# Nanobody mutations at a site on tail tubular protein A

A loop tyrosine just beyond a β-strand marked the site that a nanobody was modelled to occupy on tail tubular protein A from Negativicutes. All structures and binding effects described here came from prediction, not from laboratory measurement.

Target, possibly one domain of the protein: MLGTLSELDAINIILSSVGNDLVNSLDDEVDVDIANAKNILELTSRNIQRKGWDFNTYRYTMYPDVYTKKILWDNRIIKFSSEDGNTYAKRGNYLYNMSNQTDEYDREVVLTAIMALDFEDLPDCFKSYIAARAAIDFQSRYFGDQQVSQDLQYNMQEAYQDIVQYDMDMGNYNMLNLTNVSSVLERS

Starting nanobody: QVQLVESGGGSAQPGGSLRLSCAVSGSLFLANSMGWFRQAPGKQRELVARIYVLNGSPNYADSVKGRFTISRDNGWNTVYLQSNSLKPEDSAVYYCNVKKHQPVRRGEDNYWGQGTQVTVSS

The predicted pose of the binder on its target:
Amino acid sequence: MLGTLSELDAINIILSSVGNDLVNSLDDEVDVDIANAKNILELTSRNIQRKGWDFNTYRYTMYPDVYTKKILWDNRIIKFSSEDGNTYAKRGNYLYNMSNQTDEYDREVVLTAIMALDFEDLPDCFKSYIAARAAIDFQSRYFGDQQVSQDLQYNMQEAYQDIVQYDMDMGNYNMLNLTNVSSVLERS
Amino acid sequence: QVQLVESGGGSAQPGGSLRLSCAVSGSLFLANSMGWFRQAPGKQRELVARIYVLNGSPNYADSVKGRFTISRDNGWNTVYLQSNSLKPEDSAVYYCNVKKHQPVRRGEDNYWGQGTQVTVSS
């Protein structure tokens, strides 16, 4: 995709929010500001994606292993629901059928799943919003007083309207109203 | 977008072997399975073998079990079909396939190569 925001571009947006120099590479693992910017970018990305949008909502078909009959969990699944009336949970590294009290399967299971995408796989408007939001968080943590420039807030608000419009144009299939949440089932 | 290029097709005698290769390029984000289908003249395209990406498990059509073996390299850049004990009924155009998990609303989820001919003489 031509003209899309790179991860390096996003990190530089975050670093510039506090007046830091831009970087040409993310390979400096000992630079505290780069490490913190990466961390905030990753956390912000996951938090925004967790709401569930058309672009990251998938019909995910899970298949049992032919020998163990167990279904391996995909850690990219943030939230999910099933269409077969069963209640499922993550148990260790495997899918567990709570309704039938088993972790063995003789056929596939289909979930509607909210998936965590890597930054480079996101739609460009989501990359822009996530970078803008992360920059605000970084500035707040760096200065310690939660003070955020009016320009950063304005830019973030415009980027938010862009992602809402993008999601509406793609036929907003939002899973926020679904009741099946894997994190709730794992509290025990 | 995924691009698939098959190779290794050709002619064989009954009981012979061929090894098909599929070069895979492009994004494999959320790929579900990779594999091989075939289509003989006048017949529908049918599964031959696939590997599920998450767990590496193979799945074979009954007609090829024990004779064909599907495999891949570590990077999922190439998928292979080792076709042993070939029979005249194995003659078909063989297509490489990548299936991604389907976005709920839309999007392309199946990618196909152009096919490679396998002919087993009687």

Numbering was sequential along each chain rather than by an antibody scheme. Initially, CDR3 ran along target strand residues T57 to Y60, CDR2 met the loops bearing target Y63, D65 and L72, and CDR1 touched target Y58, M115, L117 and D121. Each variant was built on and compared with the baseline, the best design up to that point.

## Y52->R

Binder Y52, in CDR2, rested against target Y63. With arginine there, predicted recognition deteriorated sharply, and the baseline stood. No reliable binding arrangement emerged, so the new contacts were unknown. A flexible, charged side chain was probably a poor substitute for ring-to-ring packing.

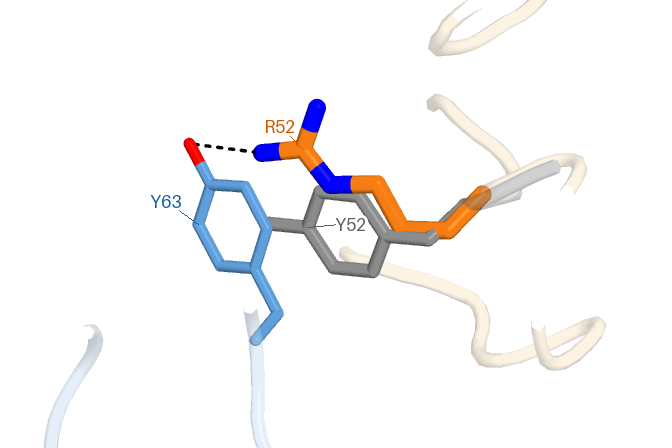
Y52->R beside target Y63, with the old side chain gray, the new one orange and target residues blue. Only one of the repeated predictions is pictured each time, with dashes for its possible hydrogen bonds; the text goes by what most predictions agree on, which may be fewer bonds.

## R105->H

Binder R105, in CDR3, lay against target D54 and formed a salt bridge with it. Predicted affinity increased with histidine, and this variant became the baseline. H105 instead contacted target N174 and L178. The compact ring may have fitted well enough to outweigh the lost charge pair.

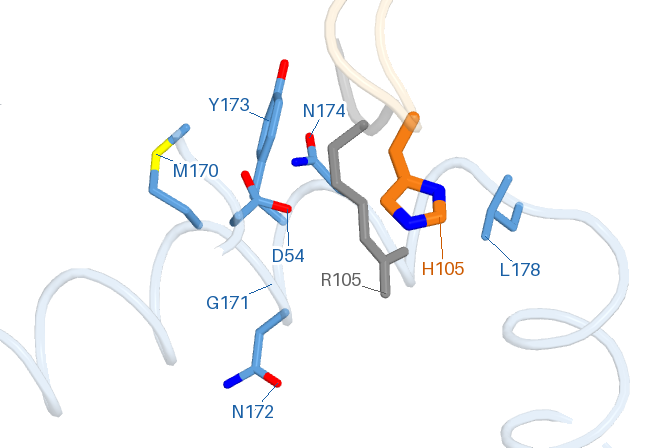
R105->H with target D54, M170 to N174 and L178.

## P103->N

Binder P103, in CDR3, leaned on target Y58. The asparagine variant was predicted to bind more readily and was carried forward. N103 retained that contact and hydrogen-bonded to the backbone of target D54, F55 and T57, probably satisfying polar groups that proline could not. Nearby, binder H105 exchanged target L178 for D54, and binder R106 reached target M170.

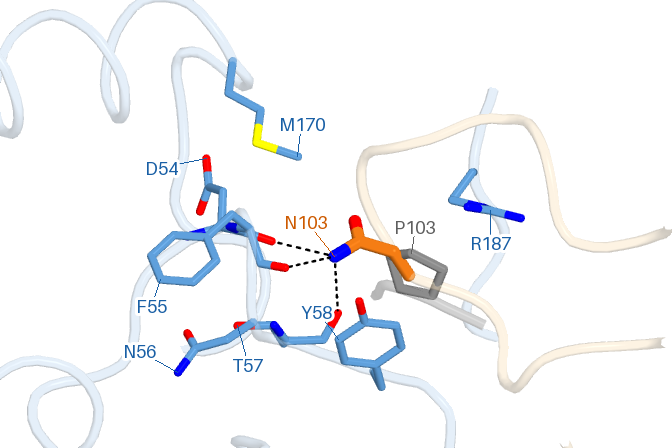
P103->N with target D54 to Y58, M170 and R187.

## N103->T

Binder N103, bonded to the backbone of target D54, F55 and T57, was next replaced by threonine. This was likely a major setback for modelled binding, and asparagine stayed. T103 still touched target Y58 but lost those bonds. Polarity alone seemed insufficient, with the reach and geometry of the amide probably required.

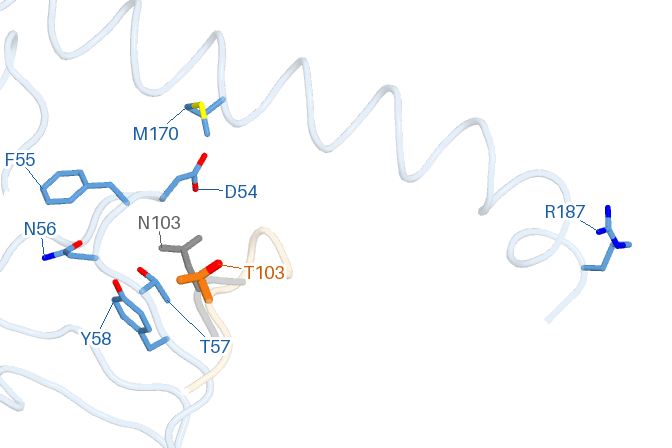
N103->T with target D54 to Y58, M170 and R187.

## L30->M

Binder L30, in CDR1, sat against target Y58 and M115. With methionine, predicted recognition continued essentially unaltered, so leucine remained. M30 kept both partners and added target Y60, while binder H105 gained hydrogen bonds to target N174. The patch apparently accepted either hydrophobic residue, and the extra contacts brought no evident benefit.

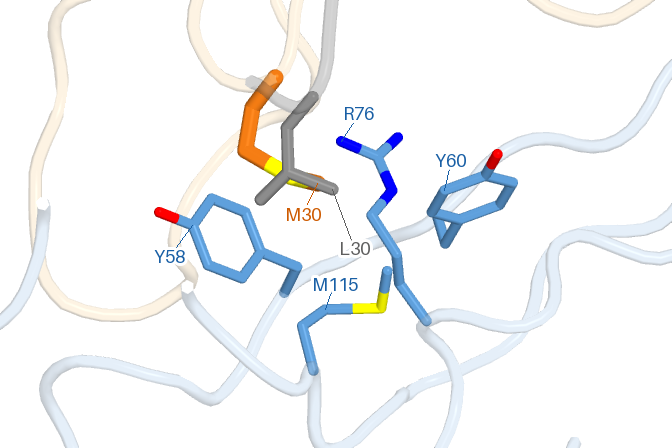
L30->M with target Y58, Y60, R76 and M115.

## Q102->Y

Binder Q102, in CDR3, paired with target R59 through a main-chain hydrogen bond. Computed affinity decreased with tyrosine, and the mutation was dropped. Y102 preserved the bond and added packing against R59, so the contacts did not explain the decline.

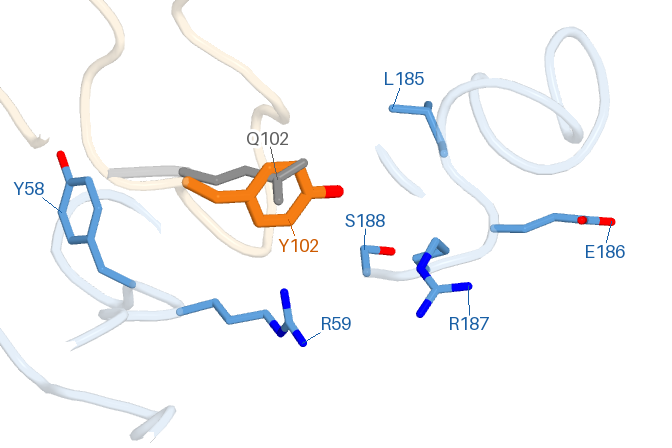
Q102->Y with target Y58, R59 and L185 to S188.

## N32->E

Binder N32, in CDR1, only grazed target T61 and Y63. The glutamate variant was expected to bind more readily and became the baseline. E32 both lay against target Y63 and hydrogen-bonded to it. The longer side chain probably brought an acceptor within reach of the tyrosine.

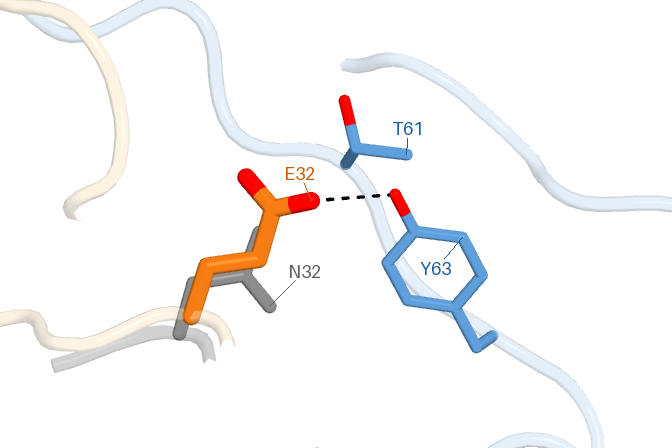
N32->E with target T61 and Y63.

## L54->N

Binder L54, in CDR2, contacted target L72 and D74. Asparagine was likely a wash for predicted binding and was not adopted. N54 shifted to target Y63, touching it and bonding to its backbone, while binder N55 gained a bond to the backbone of target P64. These polar contacts may have offset the lost packing.

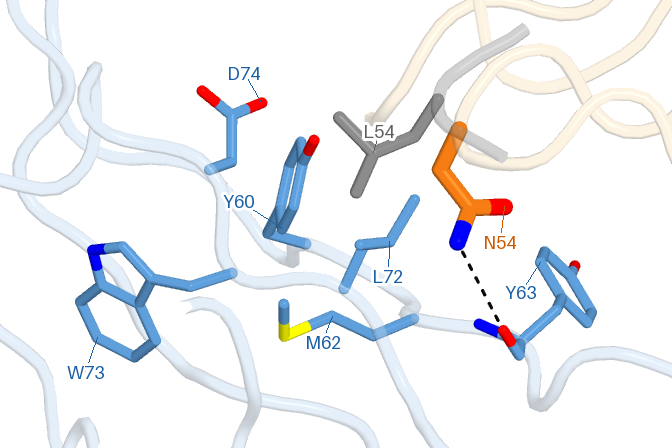
L54->N with target Y60, M62, Y63 and L72 to D74.

## V104->P

Binder V104, in CDR3, formed a main-chain hydrogen bond with target T57 and rested along T57, Y58 and R59. Modelled recognition was about the same with proline, and the baseline was unchanged. P104, which lacked a backbone NH, only brushed T57. The valine's contacts therefore appeared dispensable.

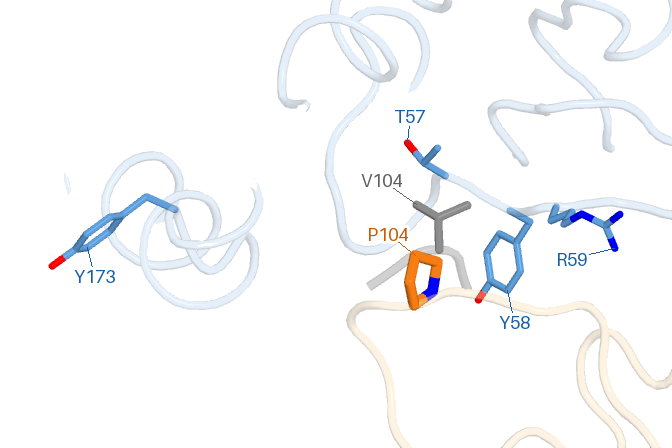
V104->P with target T57 to R59 and Y173.

## V104->I

Binder V104, lying along target T57 to R59, was also changed to isoleucine. Predicted affinity was maintained, and valine was kept. I104 reproduced the packing and the main-chain bond to T57, suggesting that its extra carbon found nothing useful to fill.

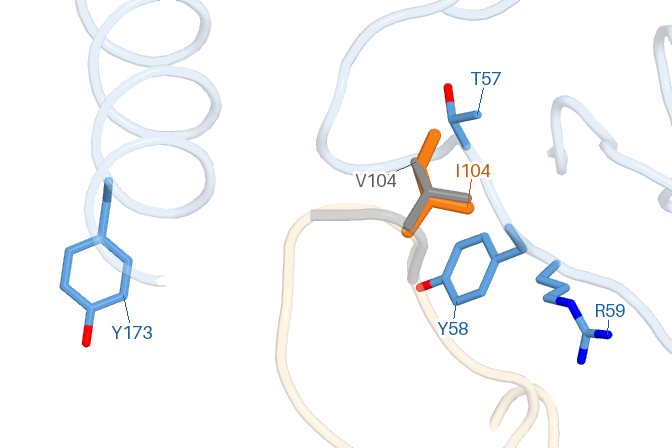
V104->I with target T57 to R59 and Y173.

## E32->T

Binder E32, which touched and hydrogen-bonded to target Y63, was replaced by threonine. The variant was predicted to bind far less readily, so glutamate stayed. T32 still contacted Y63 but made no hydrogen bond. Like the original asparagine, it was probably too short to form one.

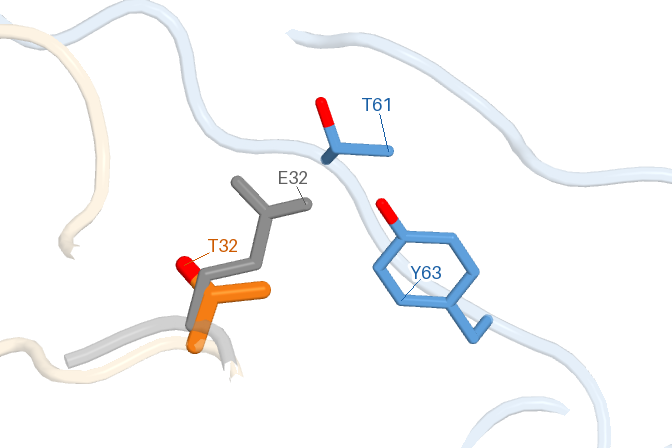
E32->T with target T61 and Y63.

## S57->D

Binder S57, in CDR2, hydrogen-bonded to target D65. Aspartate made little difference to computed binding and was not retained. D57 placed its negative charge near D65, but it also touched target V66 and bonded to that residue's backbone. Repulsion and the new contacts may have cancelled out.

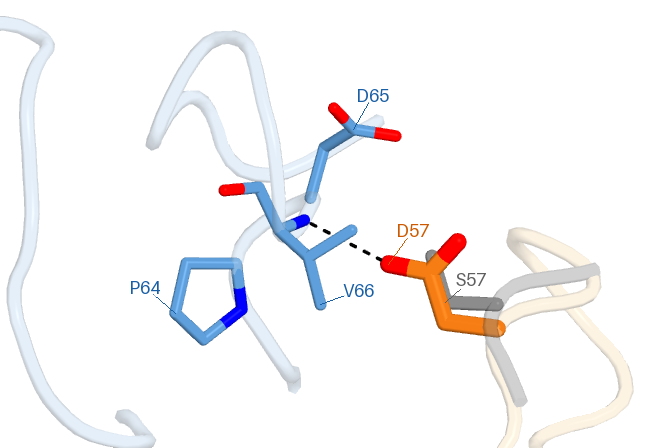
S57->D with target P64, D65 and V66.

## H101->V

Binder H101, in CDR3, lay against target Y60 and T61 and bonded to the T61 backbone. With valine, predicted recognition held steady, and histidine remained. V101 lost the bond and contacted target Y58 and Y60. Hydrophobic contact with these tyrosines plausibly compensated.

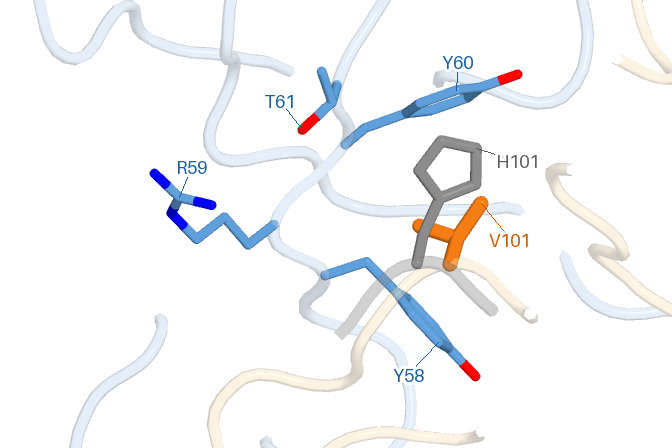
H101->V with target Y58 to T61.

## V104->K

Lysine was introduced at binder V104, which adjoined target T57 to R59 and paired with the T57 main chain. Expected affinity was roughly maintained, leaving the baseline in place. K104 lost the bond and made only marginal contact with T57. Together with proline and isoleucine, it suggested that this position contributed little.

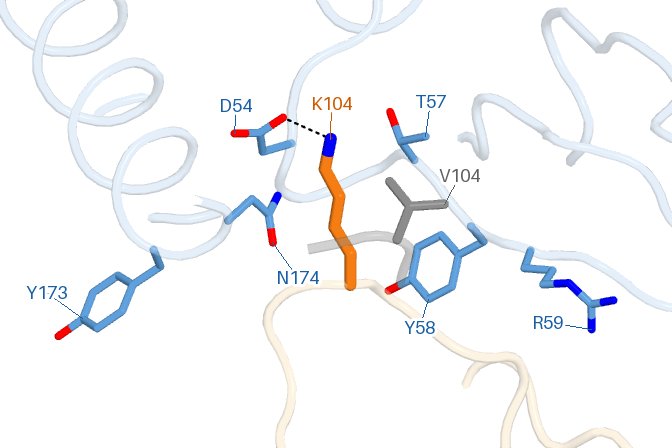
V104->K with target D54, T57 to R59, Y173 and N174.

## L54->V

Binder L54, against target L72 and D74, was shortened to valine. The variant was predicted to bind much as before and was not adopted. V54 retained only L72, while binder N55 and S57 gained bonds to the backbone of target P64 and V66, respectively. As with asparagine, small adjustments in CDR2 seemed to absorb the change.

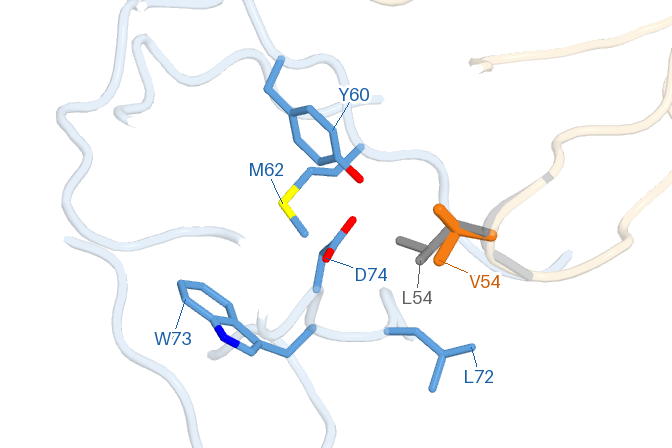
L54->V with target Y60, M62 and L72 to D74.

## Final design

The best design carried N32->E + P103->N + R105->H. It was predicted to bind far better than the starting nanobody, although confidence in its modelled interface was only moderate.

Final sequence: QVQLVESGGGSAQPGGSLRLSCAVSGSLFLAESMGWFRQAPGKQRELVARIYVLNGSPNYADSVKGRFTISRDNGWNTVYLQSNSLKPEDSAVYYCNVKKHQNVHRGEDNYWGQGTQVTVSS

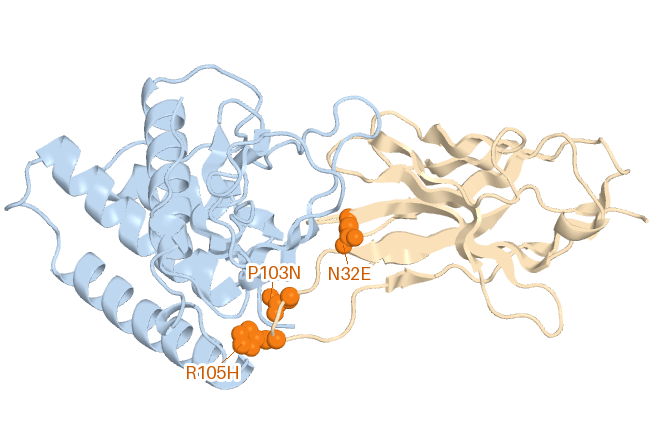
The final complex, with the target pale blue, the binder pale orange and side chains that differ from the start as orange spheres.

## What the predictions favored at this site

Target Y63 and the backbone around target D54 to T57 appeared to anchor the interface. At Y63, the predictions favored an aromatic ring at binder position 52 and a long hydrogen-bond acceptor, glutamate, at 32. The backbone site favored the asparagine amide at binder 103. Histidine was preferred to arginine at binder 105, and in the final model it touched and hydrogen-bonded to target D54.

Supporting contacts came from a hydrophobic residue at binder 30, against target Y58 and M115, and from glutamine at 102, paired with the main chain of target R59. Binder positions 54, 57, 101 and 104 tolerated every substitution tried, with no predicted gain.

The predictions argued strongly against arginine at binder 52 and threonine at 32 or 103, and also against tyrosine at 102. Overall, they favored side chains with the reach and geometry for particular hydrogen bonds, while extra contacts alone did not reliably help.